# Side-chain replacements in a minibinder against a nitrite reductase small subunit

The small subunit of NADH-dependent nitrite reductase from Geodermatophilaceae posed a problem of mixed chemistry. Its site, built largely of strands and loops, placed leucines, prolines and alanines among charged side chains and exposed backbone. A binder had to cover the nonpolar patches while finding partners for polar groups that it shielded from water.

Target sequence: MSAPHLEAAAPTTPGTALGSPATDVAVPGTAPAPAARAHVVGRAEDVPAGEGRAFVAGGVQVAVFRLRDGSLHATQAACPHAGGPLADGQTDPDVLVCPLHLYGFRWSDGTSTGGVGRLTLYPVRETDGLLVVEV

Starting binder, a helical protein of 65 residues: QVTKKELAIIERGFKELPEKYKRNRELLKKNPEILKKLPKSYGIDFPEYQKIYEKNYQKYKKEVQ

Here is the predicted structure of the unmutated complex.
């Protein structure tokens, strides 16, 4: 099921103005996830086009990738198959390939092309030359 | 099942692996506290890493053909 059943009975964030650094409005009909927190993990120049780099964001091991079209993606740093170093993985516009056992994972939803689990994806953005990942 | 597109990505990755590994580890060398917090696979020595990659690349190459 979802990432660890962490939800809790905890209700939504108190008041919309008190919540996270990002504006967040719960969609009717779905339970809101616990609020992710924004973490500056490094500089945009740390991740050249076509490459990925590993960081720790709020205690979570993440990998950030810059595709050649300039887009950013962030994932768990360890391959869900056997812990391979995803930050070293080869990329194209559609997939990330783990460099250890060479399983691919789709950027669109984290699903494996080889049926070896699902890659966790995190929001990432560039702000003022800094990389911000939400975990 | 590996596709022909994925095999092409893997083949390109094998050619780029030495330089990519070197670049990725240069940042980690400057920040060893980060390396300690990363999965242990980030510490695999390059010769072993390249051998594992090549073994799996050859396996997939046969599966696509």
């Amino acid at each position: 099921m979802s990432a660890p059943h962490l939800e809790a009975a905890a209700p939504t964030t108190p008041g919309t103005a008190l919540g996270s650094p990002a504006t967040d409005v719960a969609v009717p009909g779905t339970a809101p996830a616990p609020a992710a927190r924004a973490h500056v993990v490094g500089r945009a120049e740390d991740v050249p086009a076509g490459e990925g780099r590993a960081f720790v964001a709020g205690g979570v091991q993440v990998a950030v990738f810059r595709l050649r079209d300039g887009s950013l993606h962030a994932t768990q740093a360890a391959c869900p198959h056997a812990g391979g170093p995803l930050a070293d993985g080869q990329t194209d516009p559609d997939v990330l390939v783990c460099p250890l056992h060479l399983y691919g994972f789709r950027w669109s939803d984290g699903t494996s092309t080889g049926g070896v689990g699902r890659l966790t994806l995190y929001p990432v953005r560039e702000t003022d030359g800094l990389l911000v990942v939400e975990v | 099942q590996v596709t022909k597109k994925e095999l092409a990505i893997i083949e390109r990755g094998f050619k780029e692996l030495p330089e990519k590994y070197k670049r990725n580890r240069e940042l980690l060398k400057k920040n060893p506290e980060i390396l300690k917090k990363l999965p242990k696979s980030y510490g695999i020595d390059f010769p072993e890493y390249q051998k594992i990659y090549e073994k799996n690349y050859q396996k997939y190459k046969k599966e696509v053909q």

All structures and binding outcomes described here were predicted from models of the complex, and none was measured. Each variant made one replacement in the binder and was compared with the best design so far, initially the starting sequence.

## Helix 3 and the preceding loop

N56D replaced a helix 3 asparagine that hydrogen-bonded to the backbone of target Leu100 and lay against Leu102. Predicted affinity fell. Aspartate touched target His101 and Leu102 but lost the hydrogen bond, probably because a carboxylate cannot donate one as an amide can.

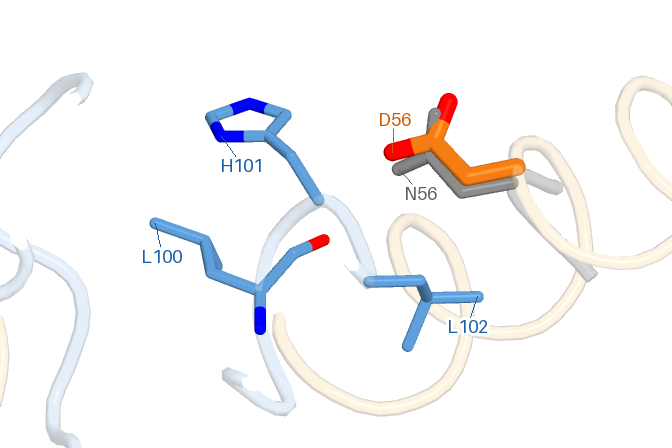
N56D beside target Leu100, His101 and Leu102, with the old side chain gray, the new one orange and target residues blue. These views use one predicted model apiece and draw its polar contacts as dashes; only those that persist from model to model count as bonds in the text.

Y42I altered a loop tyrosine that nestled among target Ala54, Ala77, Pro85 and Ala87 and hydrogen-bonded to the backbone of Ala77, Leu86 and Ala87. It was predicted to impair binding severely. Isoleucine reached only Pro85, and binder Asn24 lost its bond to Ala87. The pocket apparently needed both the ring's reach and its polar tip.

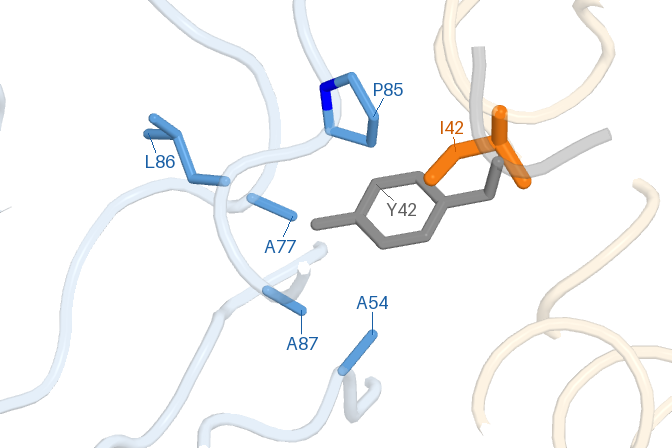
Y42I among target Ala54, Ala77, Pro85, Leu86 and Ala87.

In helix 3, Y53M removed a ring resting on target Pro99 and Leu102. The variant ranked worse. Methionine kept only the Leu102 contact, suggesting that a flexible chain substituted poorly for tyrosine here.

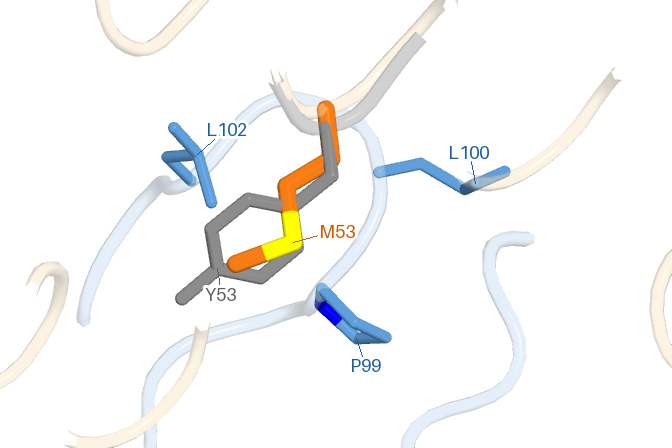
Y53M with target Pro99, Leu100 and Leu102.

Y53F took only the hydroxyl from the same tyrosine. This replacement was expected to hurt. Phenylalanine retained both contacts, although binder Glu6 and Lys20 stopped packing against target Thr113 and Asp88, respectively. Both replacements at this position lacked the hydroxyl, which may therefore have mattered, but no hydrogen bond to the target explained why.

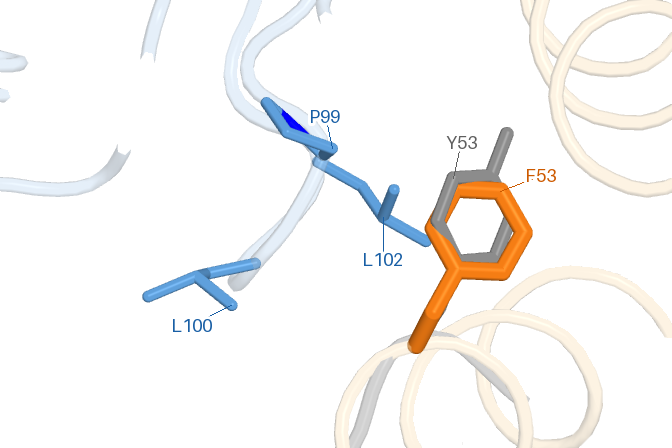
Y53F with target Pro99, Leu100 and Leu102.

I44M changed a loop isoleucine that only grazed target Leu100. Predicted affinity rose, and Met44 was carried forward. The longer, unbranched side chain settled against Leu100, probably burying nonpolar surface that isoleucine could scarcely reach.

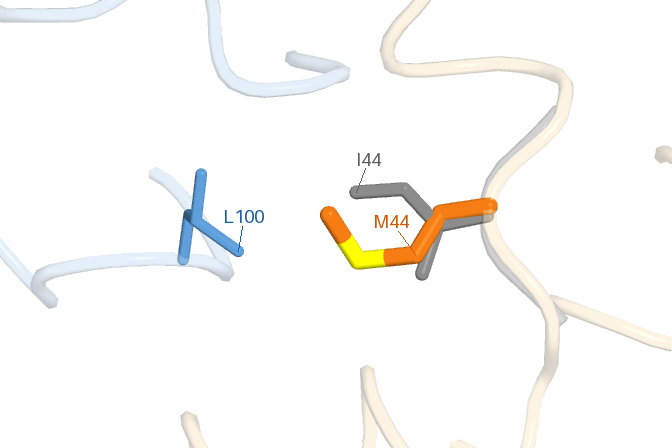
I44M beside target Leu100.

P39V replaced the loop proline lying against target Gln61 and Ala78. The variant ranked far worse than the best design so far. It could not be placed on the target with confidence, leaving its contacts unknown. Proline restricts the backbone and may have held the loop bearing binder Tyr42 in shape.

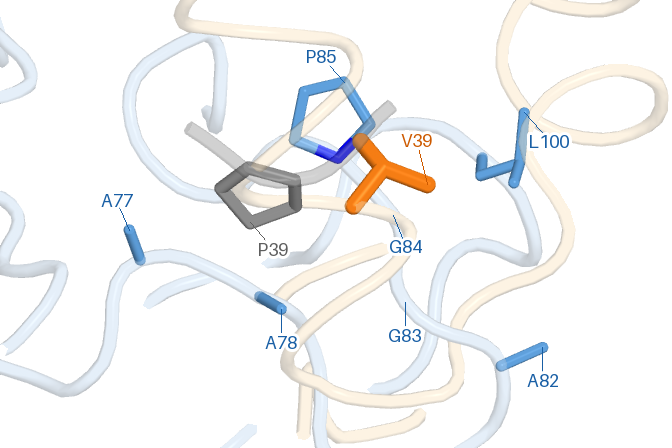
P39V, laid onto the earlier design's pose, with target Ala77, Ala78, Pro85 and neighboring residues.

Y60H exchanged a helix 3 tyrosine that hydrogen-bonded to the backbone of target His101 and touched Leu102. It was predicted to be harmless, without offering a gain, and was not kept. Histidine preserved both interactions and also met target Tyr103, so either polar ring seemed adequate.

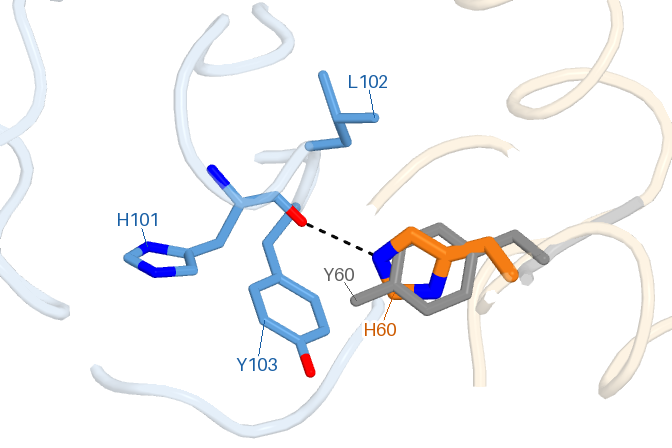
Y60H with target His101, Leu102 and Tyr103.

## Helix 1 and the loop after helix 2

E16R reversed the charge of a helix 1 residue hydrogen-bonded to target Gln90. Predicted affinity was essentially unchanged, and Glu16 stayed. Arginine lost the bond and approached the like-charged target Arg68. The contacts did not explain this tolerance, though water may have screened the charges.

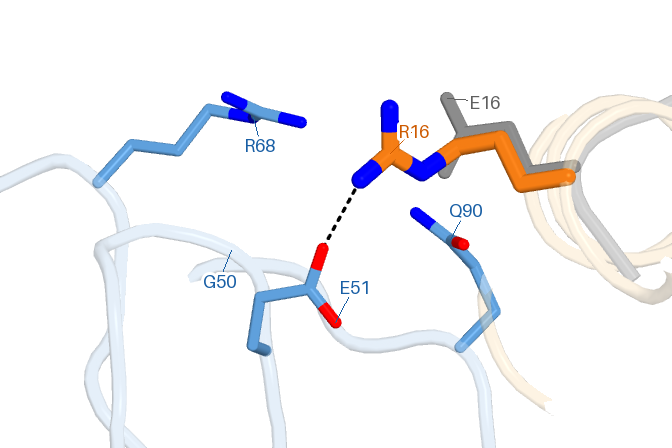
E16R near target Gly50, Glu51, Arg68 and Gln90.

L38I moved the branch point of a loop leucine that contacted target Ala54 and Gln61. The replacement was predicted to be harmful. Isoleucine left Ala54 and merely brushed Gln61. Since the two residues are isomers, shape probably mattered more than hydrophobicity alone.

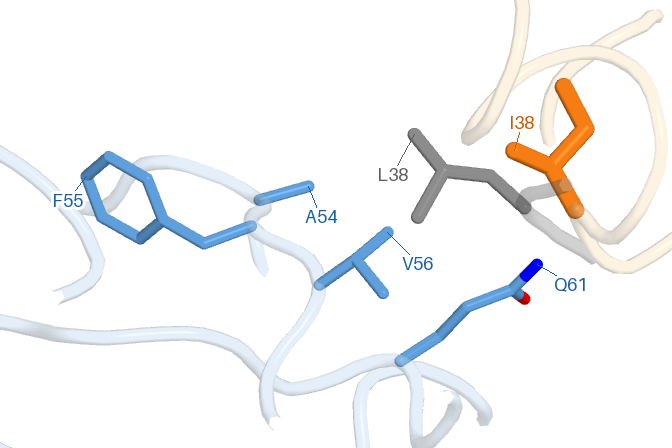
L38I with target Ala54, Phe55, Val56 and Gln61.

Y21R placed a positive charge in helix 1, where tyrosine had made only marginal contact with target Asp88. It ranked worse. Arg21 formed a salt bridge with Asp88, but binder Arg25 lost its own. The new pairing appeared to displace an existing one, at the added cost of the tyrosine ring.

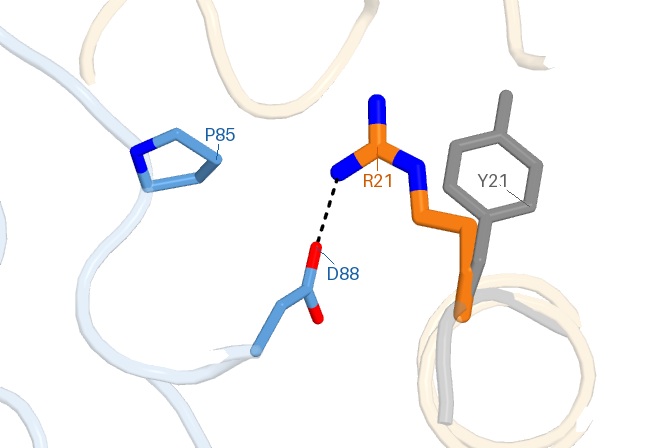
Y21R near target Pro85 and Asp88.

Q1S shortened the binder's first residue, which had no persistent contact with the target. The variant ranked about level with the best design so far and was set aside. Serine also stayed clear of the target, consistent with a terminus outside the interface.

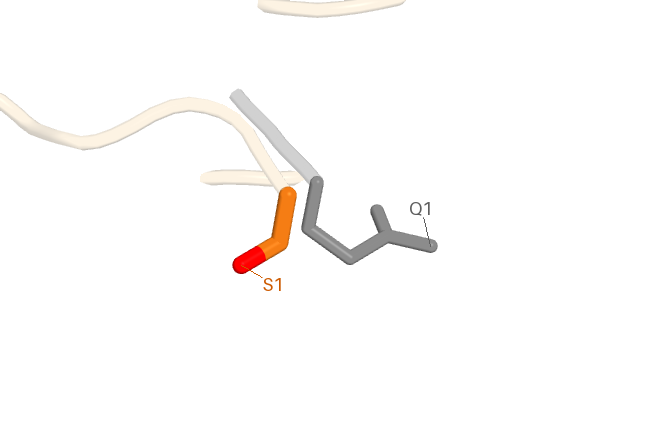
Q1S, with no target residue close enough to be drawn.

## Around target Arg53 and Asp88

R23H replaced a helix 1 arginine that lay along target Glu51 and formed a salt bridge with it. This was predicted to impair binding. Histidine only skimmed target Glu51 and Arg53, and was probably too short and too weakly charged to maintain the pairing.

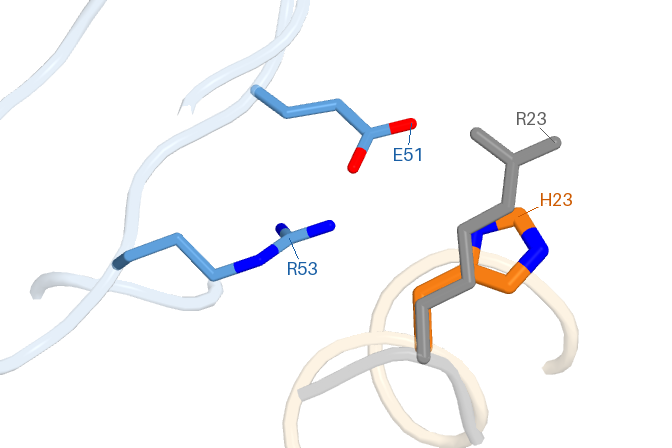
R23H with target Glu51 and Arg53.

L27F enlarged a helix 1 leucine that rested on target Arg53. The replacement was expected to help, and Phe27 joined Met44 in the best design so far. The ring spanned target Asp46, Arg53 and Phe55, while binder Ile34 also gained contact with Phe55. A broad aromatic face probably covered this patch better, and such rings can interact favorably with arginine.

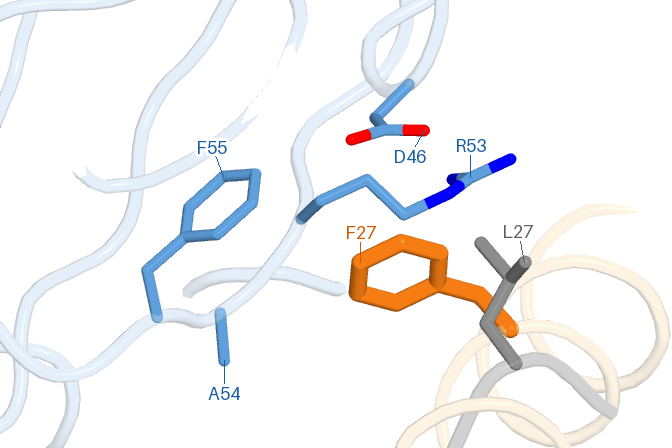
L27F with target Asp46, Arg53, Ala54 and Phe55.

N24K altered a helix 1 asparagine that touched target Arg53 and hydrogen-bonded to Asp88 and the backbone of Gly52 and Ala87. Predicted affinity fell sharply. Lysine touched Asp88 but lost these bonds and brought a positive charge near Arg53; binder Tyr49 also lost its bond to Asp88. The position seemed to require a compact amide, able to both donate and accept hydrogen bonds.

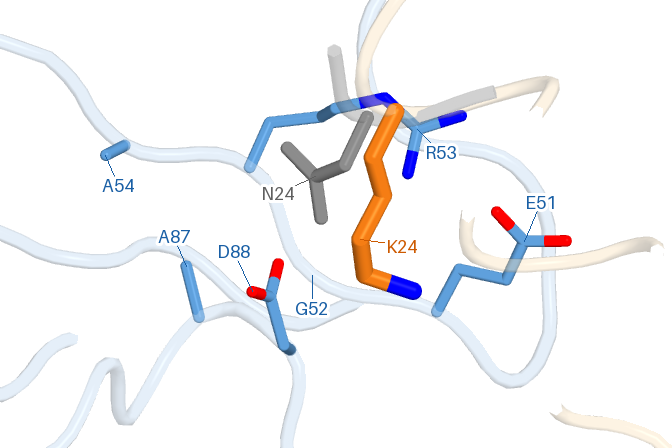
N24K among target Gly52, Arg53, Ala87, Asp88 and neighboring residues.

F27Y added a hydroxyl to the ring covering target Asp46, Arg53 and Phe55. It was expected neither to help nor to hurt, so Phe27 remained. Tyrosine gained a hydrogen bond to the backbone of target Ala54 but lost the Phe55 contact, changes that may have offset each other.

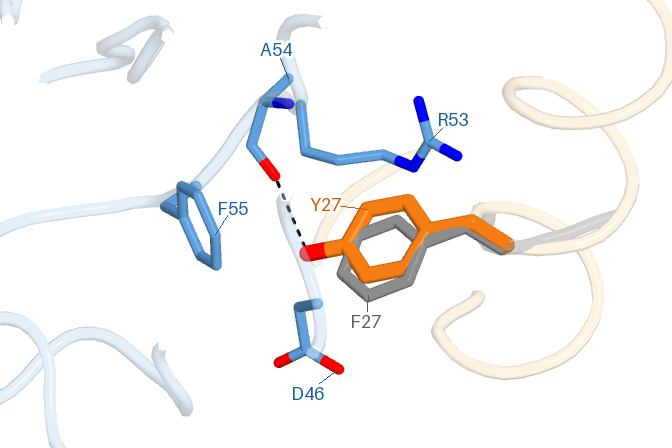
F27Y with target Asp46, Arg53, Ala54 and Phe55.

Y49F removed the hydroxyl from a helix 3 tyrosine that lay against target Pro85, Asp88 and Pro99 and hydrogen-bonded to Asp88. Predicted affinity held steady, and the replacement was not adopted. Phenylalanine kept the packing and added target Leu100, suggesting that the lost hydrogen bond was dispensable.

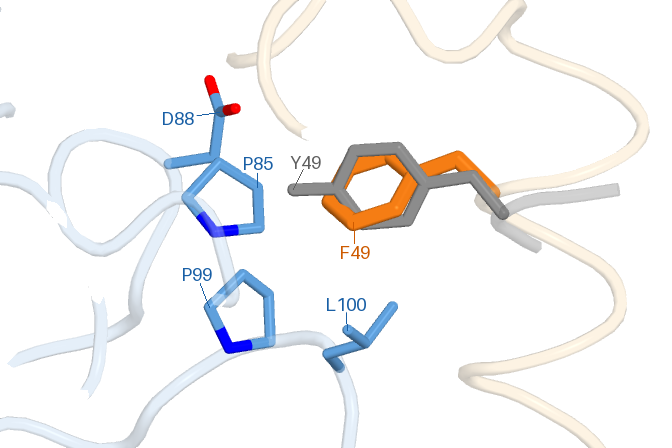
Y49F with target Pro85, Asp88, Pro99 and Leu100.

Y49E put a carboxylate in place of that same tyrosine, with its proline contacts and its bond to target Asp88. The replacement was predicted to improve binding and was kept. Glutamate left both prolines and sat against Asp88 despite their like charges. These contacts did not account for the gain, although they suggested that the ring was not essential either.

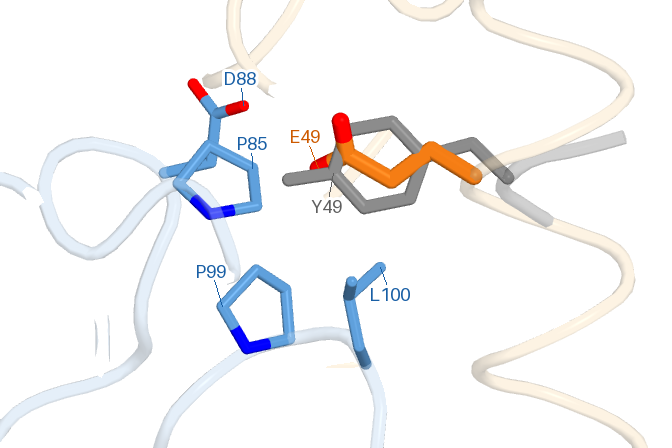
Y49E with target Pro85, Asp88, Pro99 and Leu100.

## The interface as a whole

The best design overall carried L27F+I44M+Y49E. It ranked far better than the starting binder, and its interface was modelled with confidence.

Final binder: QVTKKELAIIERGFKELPEKYKRNREFLKKNPEILKKLPKSYGMDFPEEQKIYEKNYQKYKKEVQ

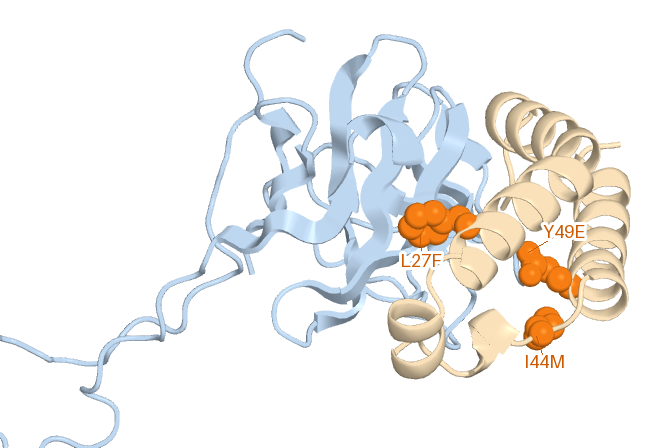
The final complex, with the target pale blue, the binder pale orange and side chains that differ from the start shown as orange spheres.

The predictions favored a binder anchored by Tyr42 and Asn24, both bonded to the target's backbone around Ala87, with Pro39 probably shaping the loop. Replacing these with isoleucine, lysine and valine, respectively, brought the largest predicted losses. Elsewhere, the models preferred an amide at binder position 56 for the backbone of target Leu100, and arginine at 23 for target Glu51.

For packing, they favored an aromatic ring at binder position 27 over target Arg53, methionine at 44 reaching target Leu100, leucine at 38 against target Ala54, and tyrosine at 53 across target Pro99 and Leu102. Binder position 60 accepted either tyrosine or histidine, and positions 1 and 16 tolerated the replacements tried. Glutamate was preferred at 49, for reasons that remained unclear.

The predictions argued against exchanging leucine for isoleucine at binder position 38, removing the hydroxyl at 53, giving up side-chain bonds to the target's backbone, or adding an arginine at 21 that competed for the already paired target Asp88.